The target is a cupin type-2 domain-containing protein: MADGGMTVTKFESKSHNNPDEVRSPDKTRVEVVRLPGFTLGRLNMEPGWKWSECVKPVVKTDSCQVSHVGYVVSGTLTVKMNDGTQKTFEPGTSYTIPPGHDAWVEGNERFVCIEVMSAEQFAKPA

The starting design is an antibody Fv, numbered sequentially along each chain: VH: QVQLQQSDAELVKPGASVKISCKASGYTLTNLFIHWAKQKPEQGLEWIGYIDSEYGITKYNEKFKGKATLTADKSSSTAYMQLNSLTSEDSAVYFCKRTTIKHWGQGTTLTVSS VL: DIQMTQSPASLSVSVGETVTITCRASENVFNFLAWYQQKQGKSPQLLVYAADTLGDGVPSRFSGSGSGTQYSLKINSLQSEDFGSYYCQHTFTAPETFGGGTRLEIK

Predicted structure:
């Protein structure tokens, strides 16, 4: 049985337009909302964004080591794993990304996604 | 490259309001986050706040809540800062800039004088 | 709010000398730390971001270092064009406060 153990005991809401925390690496804005039992992030990356150029300087790791579970709201993101596997995510895509990757925004539109739990760690040094 | 062009210097009377503009070129404004800062003569820099025009989100330094109002016009790629109830303490150079890296506007000098 | 304490407030040094300017944050800013140079009457210009990464086109005589709450800007072999004011800024959380500044005078 999946740990299906997410039990929600409180009826609460909060808009990502008024988040609990904002993190802003270069070309990036992460809006963190903390709800009872879990955290959601709305991630915004400008055109020209690349993890190794925009986030790596602050986190100081060779590649992104965060696990991601998310959904693409708009824009297009290419993710390259350290083993060379590569996928491009378009709007309406749900995804998981294990540790050990780089990523970049394609085209001239802002990339926007919603991520579960990983927002606590994104663009934050250990 | 991205350029941020600010409106010309302003001379205004105490109690008035002023609206300073920051026009972005090279990218559409909705793809950028615009921050504002204040610098009085012989003094340091103060962060005022930012705007994300895509969502209409603003965040303000508490010191400037009620004094500054940040807006944007997507169609003209222009961000605005309105300063209300002006006093001589508001006389300063005001800068717009992108998120933390590289590109600052040239500054707009505001003089509040009777 | 995170306070940035910058020192020294001013320096008077000769061309060819090495200068170190420091910023201390009241809380960890996790390398979200930038350094700017400002000439009189001009906008600030980026020198260093992410604590130790040089901005494009910045001479290699500039370097940044530090982590946590302690950060430094170093200028090796000072040149006459390096006079002006220097500021640090954290960009970790709002408000994104600046240090009080350092006026560098060349003699």
């Amino acid at each position: 049985m999946a740990d299906g153990g997410m039990t929600v005991t409180k009826f609460e809401s909060k808009s990502h337009n008024n988040p609990d925390e904002v993190r802003s690496p270069d070309k990036t804005r992460v809006e963190v909302v903390r709800l009872p039992g879990f955290t959601l992030g709305r991630l915004n990356m400008e055109p020209g964004w690349k993890w190794s150029e925009c986030v790596k300087p602050v986190v100081k790791t060779d590649s992104c080591q965060v696990s991601h579970v998310g959904y693409v709201v708009s824009g297009t993101l290419t993710v390259k794993m350290n083993d060379g596997t590569q996928k491009t995510f378009e709007p309406g895509t749900s995804y998981t990304i294990p540790p050990g990757h780089d990523a970049w925004v394609e085209g001239n539109e802002r990339f926007v996604c919603i991520e579960v739990m990983s927002a606590e760690q994104f663009a934050k040094p250990a | 490259q991205v350029q941020l062009q600010q409106s010309d210097a302003e001379l205004v009377k105490p109690g008035a309001s002023v609206k300073i503009s920051c026009k972005a070129s090279g990218y559409t404004l909705t793809n950028l986050f615009i921050h504002w800062a204040k610098q009085k003569p012989e003094q340091g820099l103060e962060w005022i706040g930012y705007i994300d025009s895509e969502y209409g989100i603003t965040k303000y330094n508490e010191k400037f809540k009620g004094k500054a109002t940040l807006t944007a016009d997507k169609s003209s790629s222009t961000a605005y800062m309105q300063l209300n109830s002006l006093t001589s303490e508001d006389s300063a150079v005001y800068f717009c800039k992108r998120t933390t890296i590289k590109h600052w506007g040239q500054g707009t000098t505001l003089t509040v004088s009777s | 709010d995170i306070q940035m304490t910058q020192s020294p407030a001013s320096l008077s040094v000769s061309v060819g000398e090495t200068v170190t300017i420091t910023c201390r944050a009241s809380e960890n800013v996790f390398n979200f730390l930038a350094w700017y140079q400002q000439k009189q009457g001009k906008s600030p210009q980026l020198l260093v971001y992410a604590a130790d990464t040089l901005g494009d086109g910045v001479p290699s005589r500039f370097s940044g270092s530090g982590s946590g709450t302690q950060y430094s800007l170093k200028i090796n072999s000072l040149q006459s064009e390096d006079f002006g004011s220097y500021y640090c800024q954290h960009t970790f959380t709002a408000p994104e406060t600046f240090g009080g500044g350092t006026r560098l005078e060349i003699k």

Nothing here is measured in a lab: every structure and every verdict on a mutation comes from computer prediction.

## Design 1: VH 32 and VL 50

We begin with VH L32D and VL A50F, and the result is predicted to bind far worse than the start. VH L32, in CDR-H1, only grazes the target's E46 and R110. VL A50, in CDR-L2, rests against the target's helical P57 and V58, and its backbone hydrogen-bonds to K60. The mutant cannot be placed reliably on the target. Phenylalanine may crowd the helix, or aspartate may sit badly near E46. We keep the starting design.

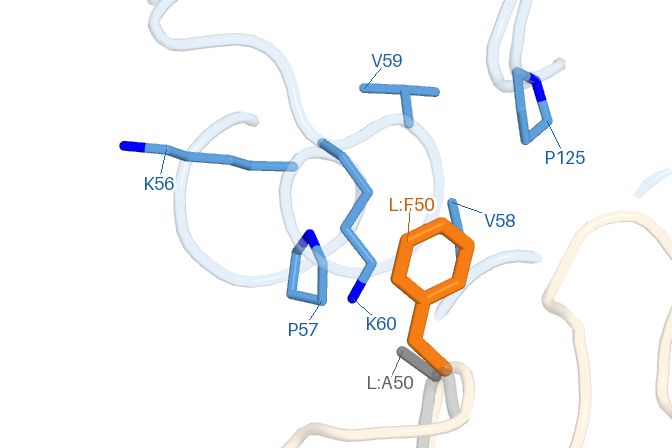
VL A50F is overlaid on the earlier pose near the target's P57, V58 and K60, with the old side chain gray, the new one orange and the target blue. In every panel, a dashed line is a polar contact in that particular model; the text counts only contacts that most of the models share.

## Design 2: VL 32 and 50

Next come VL F32I and A50K, which score far below the start. VL F32, in CDR-L1, lays its ring against the target's S24, P25 and V58. Isoleucine is also hydrophobic but lacks that flat face, while lysine brings length and positive charge near the target's K60. Either could explain why no dependable pose emerges.

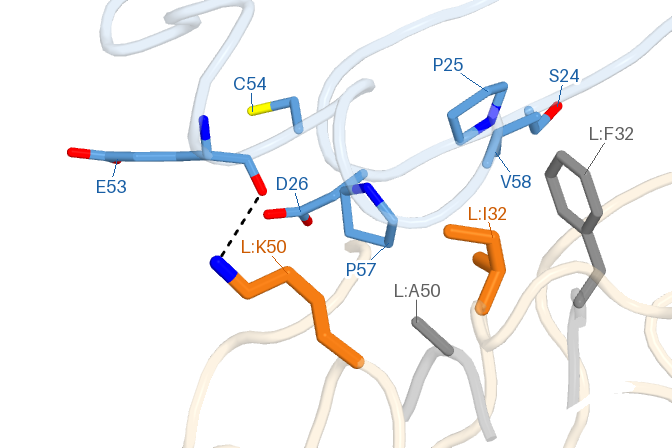
VL F32I and A50K are shown with the target's S24, P25, P57 and V58.

## Design 3: VL 30 and 32

VL F30N with F32Q makes a much poorer predicted binder. Both original rings touch target prolines: VL F30 covers P125 and neighbouring K124, and VL F32 covers P25. Aromatic faces suit proline rings, and polar amides probably cannot supply the same packing. The model finds no convincing arrangement for this complex.

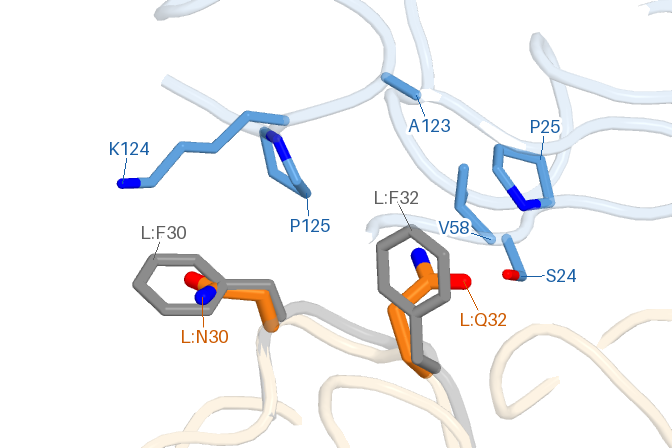
VL F30N and F32Q are overlaid on the earlier pose by the target's P25, V58, K124 and P125.

## Design 4: VL 31 and 50

The pair VL N31L and A50W is predicted to diminish binding sharply, leaving the pose uncertain. Leucine cannot reproduce the side-chain hydrogen bonding available to VL N31, which bonds to the backbone of the target's V58. Tryptophan is another large replacement for VL A50. That suggests little room beside the helix, although each replacement has had a companion mutation.

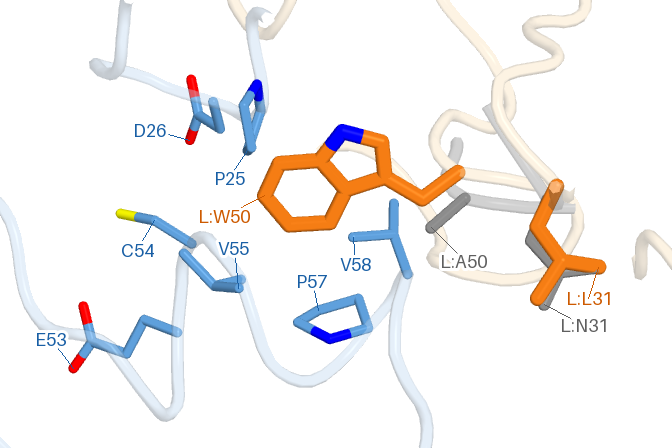
VL N31L and A50W are overlaid on the earlier pose near the target's E53, P57 and V58.

## Design 5: VH 30 and 99

Now take VH T30S and T99Q. This design is predicted to bind better than the start. VH S30 keeps the backbone hydrogen bond to the target's R110. In CDR-H3, T99 only brushes the target's P25, D26 and E46, whereas the longer glutamine hydrogen-bonds to the backbone of T28, on a target strand. That reach plausibly explains the gain, though the mutations are not separated and VL N31 loses its bond to V58. Both carry forward in the current lead.

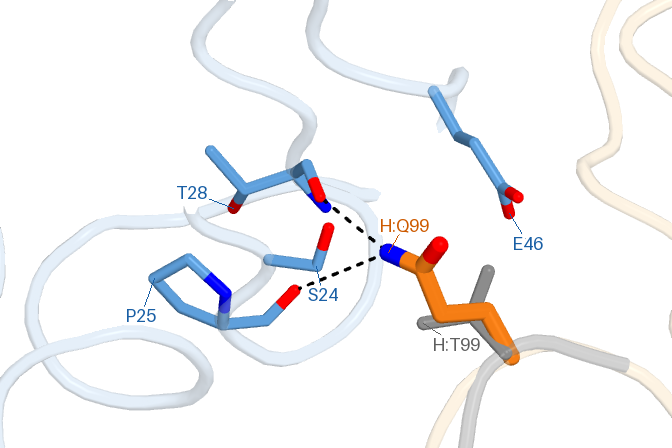
VH T99Q is shown with the target's S24, P25, T28 and E46.

## Design 6: VH 32, 33 and 100

With VH L32R, F33Q and T100M, the design scores far below the current lead. VH L32 and T100 have only marginal contacts, but VH F33 packs against the target's R29, N44, E46 and R110, and its backbone bonds to E46. Losing so central a ring is a likely reason the mutant has no reliable pose, though arginine or methionine could contribute.

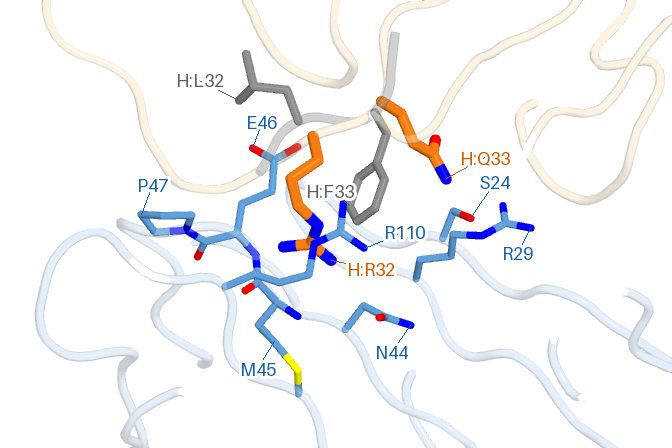
VH L32R and F33Q are overlaid on the earlier pose among the target's R29, N44, E46 and R110.

## Design 7: VH 27 and 101, VL 52

VH Y27K, VH I101L and VL D52G together are predicted to bind much worse. VH Y27 gives up its packing on the target's P47, and VL D52 its salt bridge to K60. VH I101 scarcely reaches D26, and none of the replacements holds a steady contact. Backbone bonds from VH F33 and VL A50 also disappear. VL F30 gains contact with the target's K124, apparently too little to compensate.

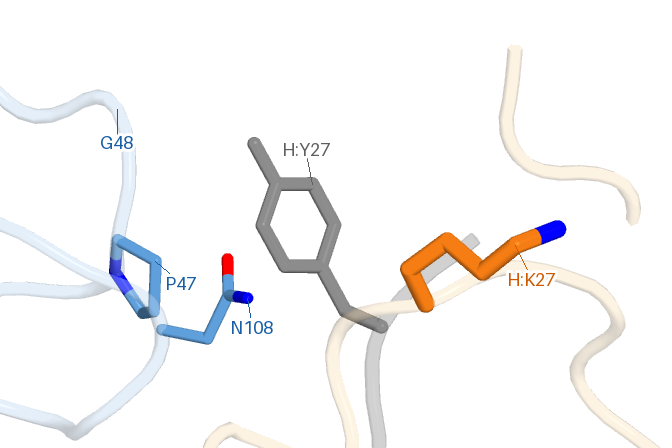
VH Y27K is shown beside the target's P47, G48 and N108.

## Design 8: VH 30 and 100

Here VH S30Q and T100H score level with the current lead. Histidine improves on threonine's glancing contact, packing against the target's P25 and D26 and hydrogen-bonding to D26. But VH Q30 loses the backbone bond to R110 and merely skims N108. Elsewhere, VH D52 gains a salt bridge to the target's R29, while VH Q99 loses its bond to T28. These and other shifts seem to cancel, and neither mutation is kept.

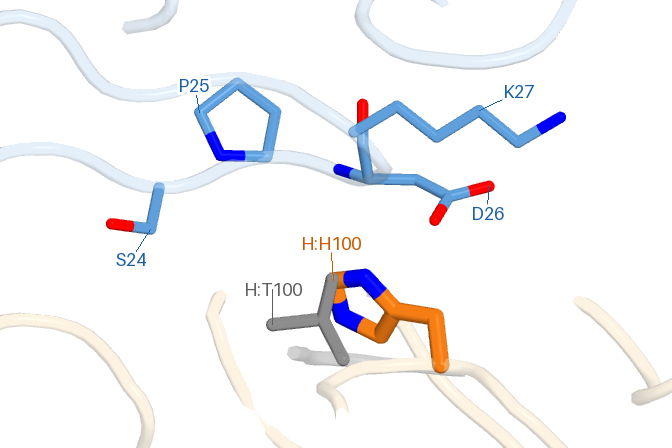
VH T100H is shown against the target's P25, D26 and K27.

## Design 9: VL 32 and 94

The combination of VL F32Y and A94N is predicted to boost binding. Tyrosine keeps the ring against the target's S24, P25 and V58, and adds a hydrogen bond to the backbone of A123. In CDR-L3, N94 just reaches the target's V22 and R29, where alanine had no steady contact.

Other bonds shift: VH K59 gains one to the target's N18 and VL N31 regains V58, while VH F33 and Y55 lose theirs to E46 and N44. The added hydroxyl is an appealing explanation, but it is not tested alone. Both mutations join the current lead.

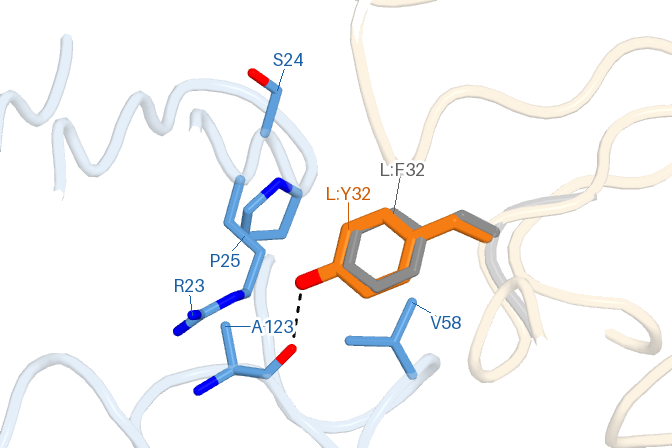
VL F32Y is shown with the target's S24, P25, V58 and A123.

## Design 10: VH 31 and 50, VL 52

Combining VH N31E, VH Y50D and VL D52L gives a poorer predicted binder. VH N31 packs on the target's P47 and hydrogen-bonds to the backbone of N108 and R110; glutamate, whose side chain cannot donate such bonds, barely meets E46. VH D50 replaces tyrosine's packing and hydrogen bond on R29 with a salt bridge, while VL L52 trades a salt bridge to K60 for packing. VH S30 also lets go of R110. The new charge pair seems not to repay these losses.

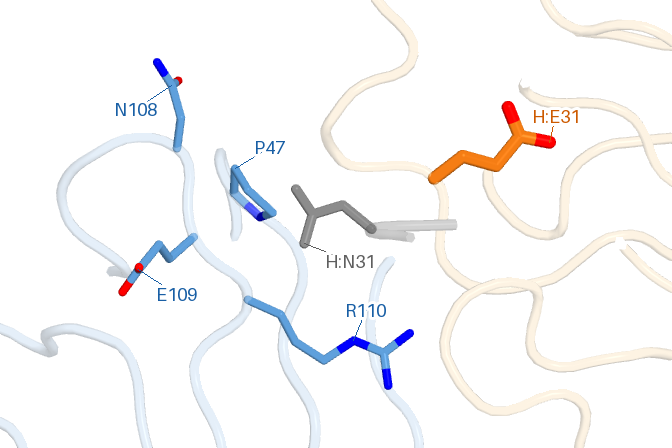
VH N31E is shown near the target's P47, N108, E109 and R110.

## Design 11: VH 31, 99 and 100

VH N31S, Q99H and T100S score below the current lead. The shorter VH S31 still touches the target's P47 but loses the bonds to N108 and R110. VH H99 keeps the bond to T28 and packs on S24 and K27, but drops the bond to R29. VH S100 exchanges packing on D26 and K27 for a hydrogen bond to D26. The missing amide bonds at VH 31 and 99 are the likeliest cost.

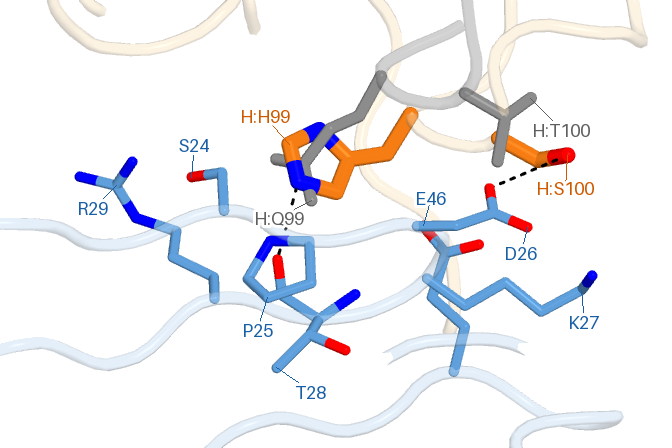
VH Q99H and T100S are shown along the target's S24 to R29.

## Design 12: VL 53 and 96

Next, VL T53N and E96H are predicted to bind far worse, with no trustworthy pose. VL T53, in CDR-L2, hardly touches the target's P57, and VL E96, in CDR-L3, has no steady contact in the current lead. The contacts do not explain this drop.

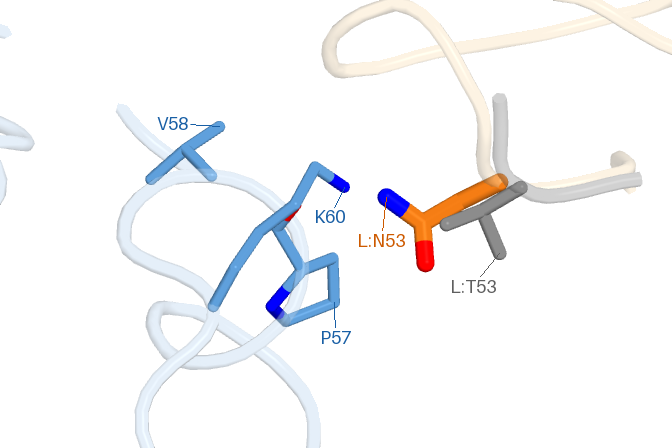
VL T53N is overlaid on the earlier pose near the target's P57, V58 and K60.

## Design 13: VL 30 and 53

Pair VL T53N with VL F30Y, and predicted binding is essentially unchanged. Tyrosine covers the target's K124 and P125 as phenylalanine does, with no new hydrogen bond. VL N53 only grazes P57 and K60. Since asparagine is tolerated here, suspicion for the previous design falls on VL E96H. The current lead stays.

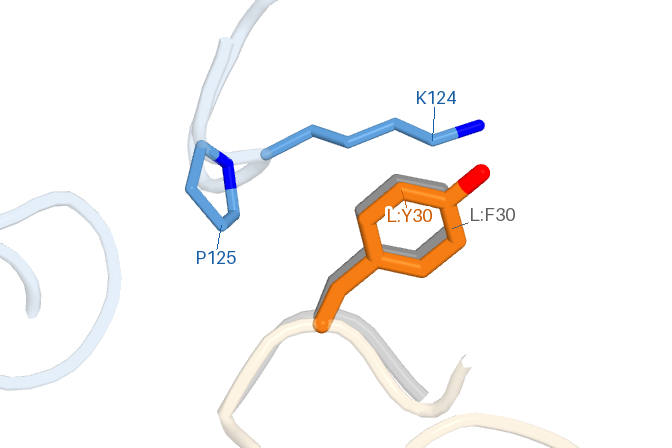
VL F30Y is shown with the target's K124 and P125.

## Design 14: VH 54 and 100

VH E54L with T100S scores about the same as the current lead. In CDR-H2, leucine packs on the target's R110 just as glutamate does, suggesting that this contact needs no charge. VH S100 keeps K27 but loses D26. VH Y27 and N31 gain packing along the target's N108 to R110 loop, while VH Q99 and K59 lose hydrogen bonds, perhaps an even trade. Neither mutation is adopted.

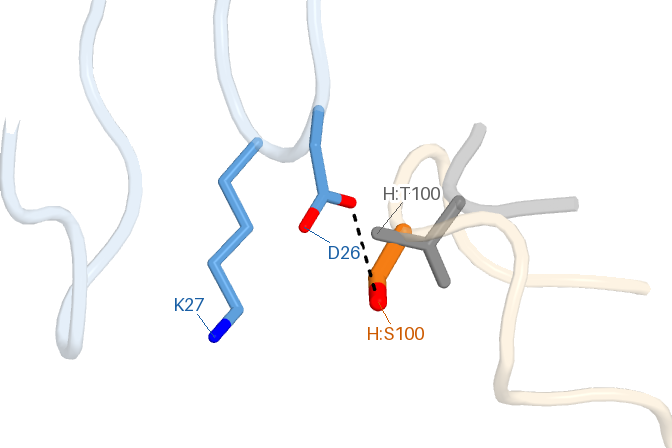
VH T100S is shown beside the target's D26 and K27.

## Design 15: VH 54, VL 53

Putting VH E54L together with VL T53N leaves predicted binding about where it was. Leucine again lies against the target's R110, and VL N53 settles more closely on P57 than threonine does. VH N31 picks up E109, and VH Y55 recovers its hydrogen bond to N44. Extra contacts do not always raise the prediction, and we keep the current lead.

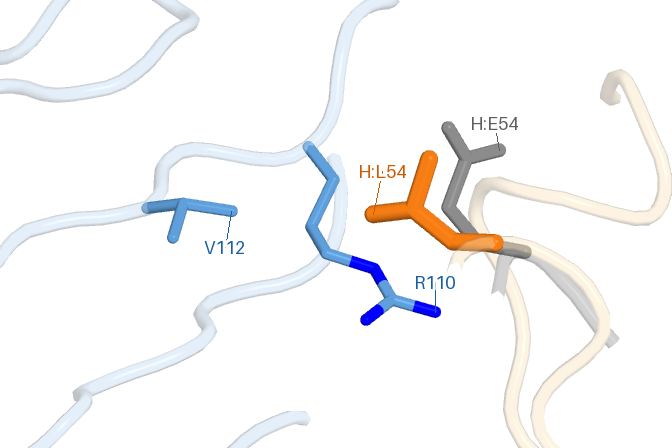
VH E54L is shown with the target's R110 and V112.

## Design 16: VH 31, 32 and 99

The trio VH N31D, L32K and Q99H is predicted to diminish binding severely, and no clear pose remains. The original amides bond to the target's N108 and R110 from VH 31, and to T28 and R29 from VH 99. VH Q99H retained a pose in design 11, which points toward the CDR-H1 changes. Aspartate lacks asparagine's donor group, and every charged replacement of VH L32 has accompanied a large drop, so that leucine may support the loop.

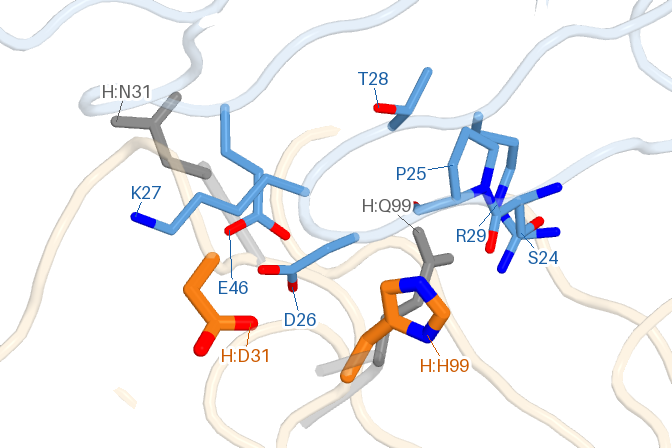
VH N31D and Q99H are overlaid on the earlier pose, with the target's S24 to R29 and E46 drawn.

## Design 17: VH 29, 54 and 101

VH L29I, E54L and I101G give a better predicted binder than the current lead. VH L54 keeps the packing on the target's R110, and positions 29 and 101 have no steady target contact before or after. VH Y27 and N31 gain packing along N108 to R110, while VH K59, VL F30 and VL N31 each lose a contact.

The same packing gains appeared in design 14 without benefit, so contacts alone do not explain this result. As VH E54L was neutral in both earlier pairings, the other mutations may help indirectly by reshaping CDR-H1 or CDR-H3. All three are kept.

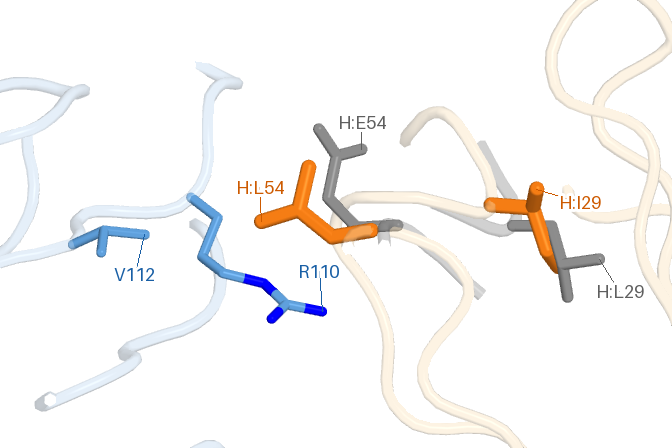
VH L29I and E54L are shown, with the target's R110 and V112.

## What this target wants

The best design carries VH L29I, T30S, E54L, T99Q and I101G, with VL F32Y and A94N. It has a confidently modelled interface and is predicted to bind far better than the start: VH: QVQLQQSDAELVKPGASVKISCKASGYTISNLFIHWAKQKPEQGLEWIGYIDSLYGITKYNEKFKGKATLTADKSSSTAYMQLNSLTSEDSAVYFCKRQTGKHWGQGTTLTVSS VL: DIQMTQSPASLSVSVGETVTITCRASENVFNYLAWYQQKQGKSPQLLVYAADTLGDGVPSRFSGSGSGTQYSLKINSLQSEDFGSYYCQHTFTNPETFGGGTRLEIK

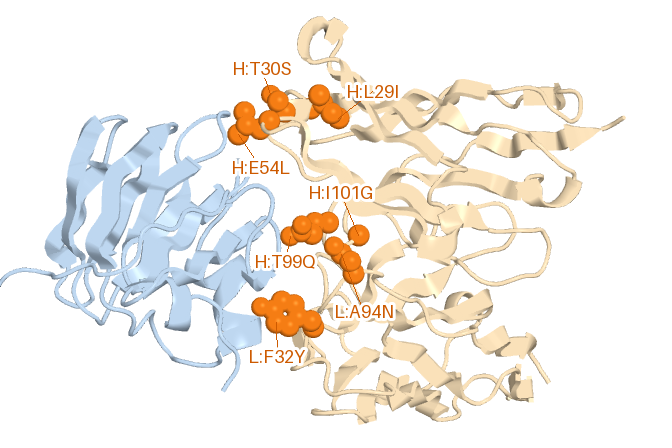
The final complex shows the target in pale blue, the binder in pale orange and the side chains that differ from the start as orange spheres.

Mutations always came in groups, so lessons about single positions are inferences. The predictions favor aromatic rings at VH 33, across the target's R29, N44 and E46, and on the target's prolines: VH Y27 on P47, VL F30 on P125 and VL Y32 on P25, where the hydroxyl also reaches A123.

They favor neutral amides that bond to the target's backbone, with VH N31 at N108 and R110, and VH Q99 at P25 and T28. In the final model, the target's R29 takes hydrogen bonds from VH H35, Y50 and Q99, and a salt bridge from VL E96, which may be why that glutamate seems to matter. Other salt bridges worth preserving join VH R98 to the target's E46, VH D52 to R110 and VL D52 to K60.

VH 54 and 100 and VL 53 appear to tolerate some variation. The predictions argue against bulk at VL 50, charge at VH 32, replacing VH N31, and stripping the rings or salt bridges that hold the modelled interface together.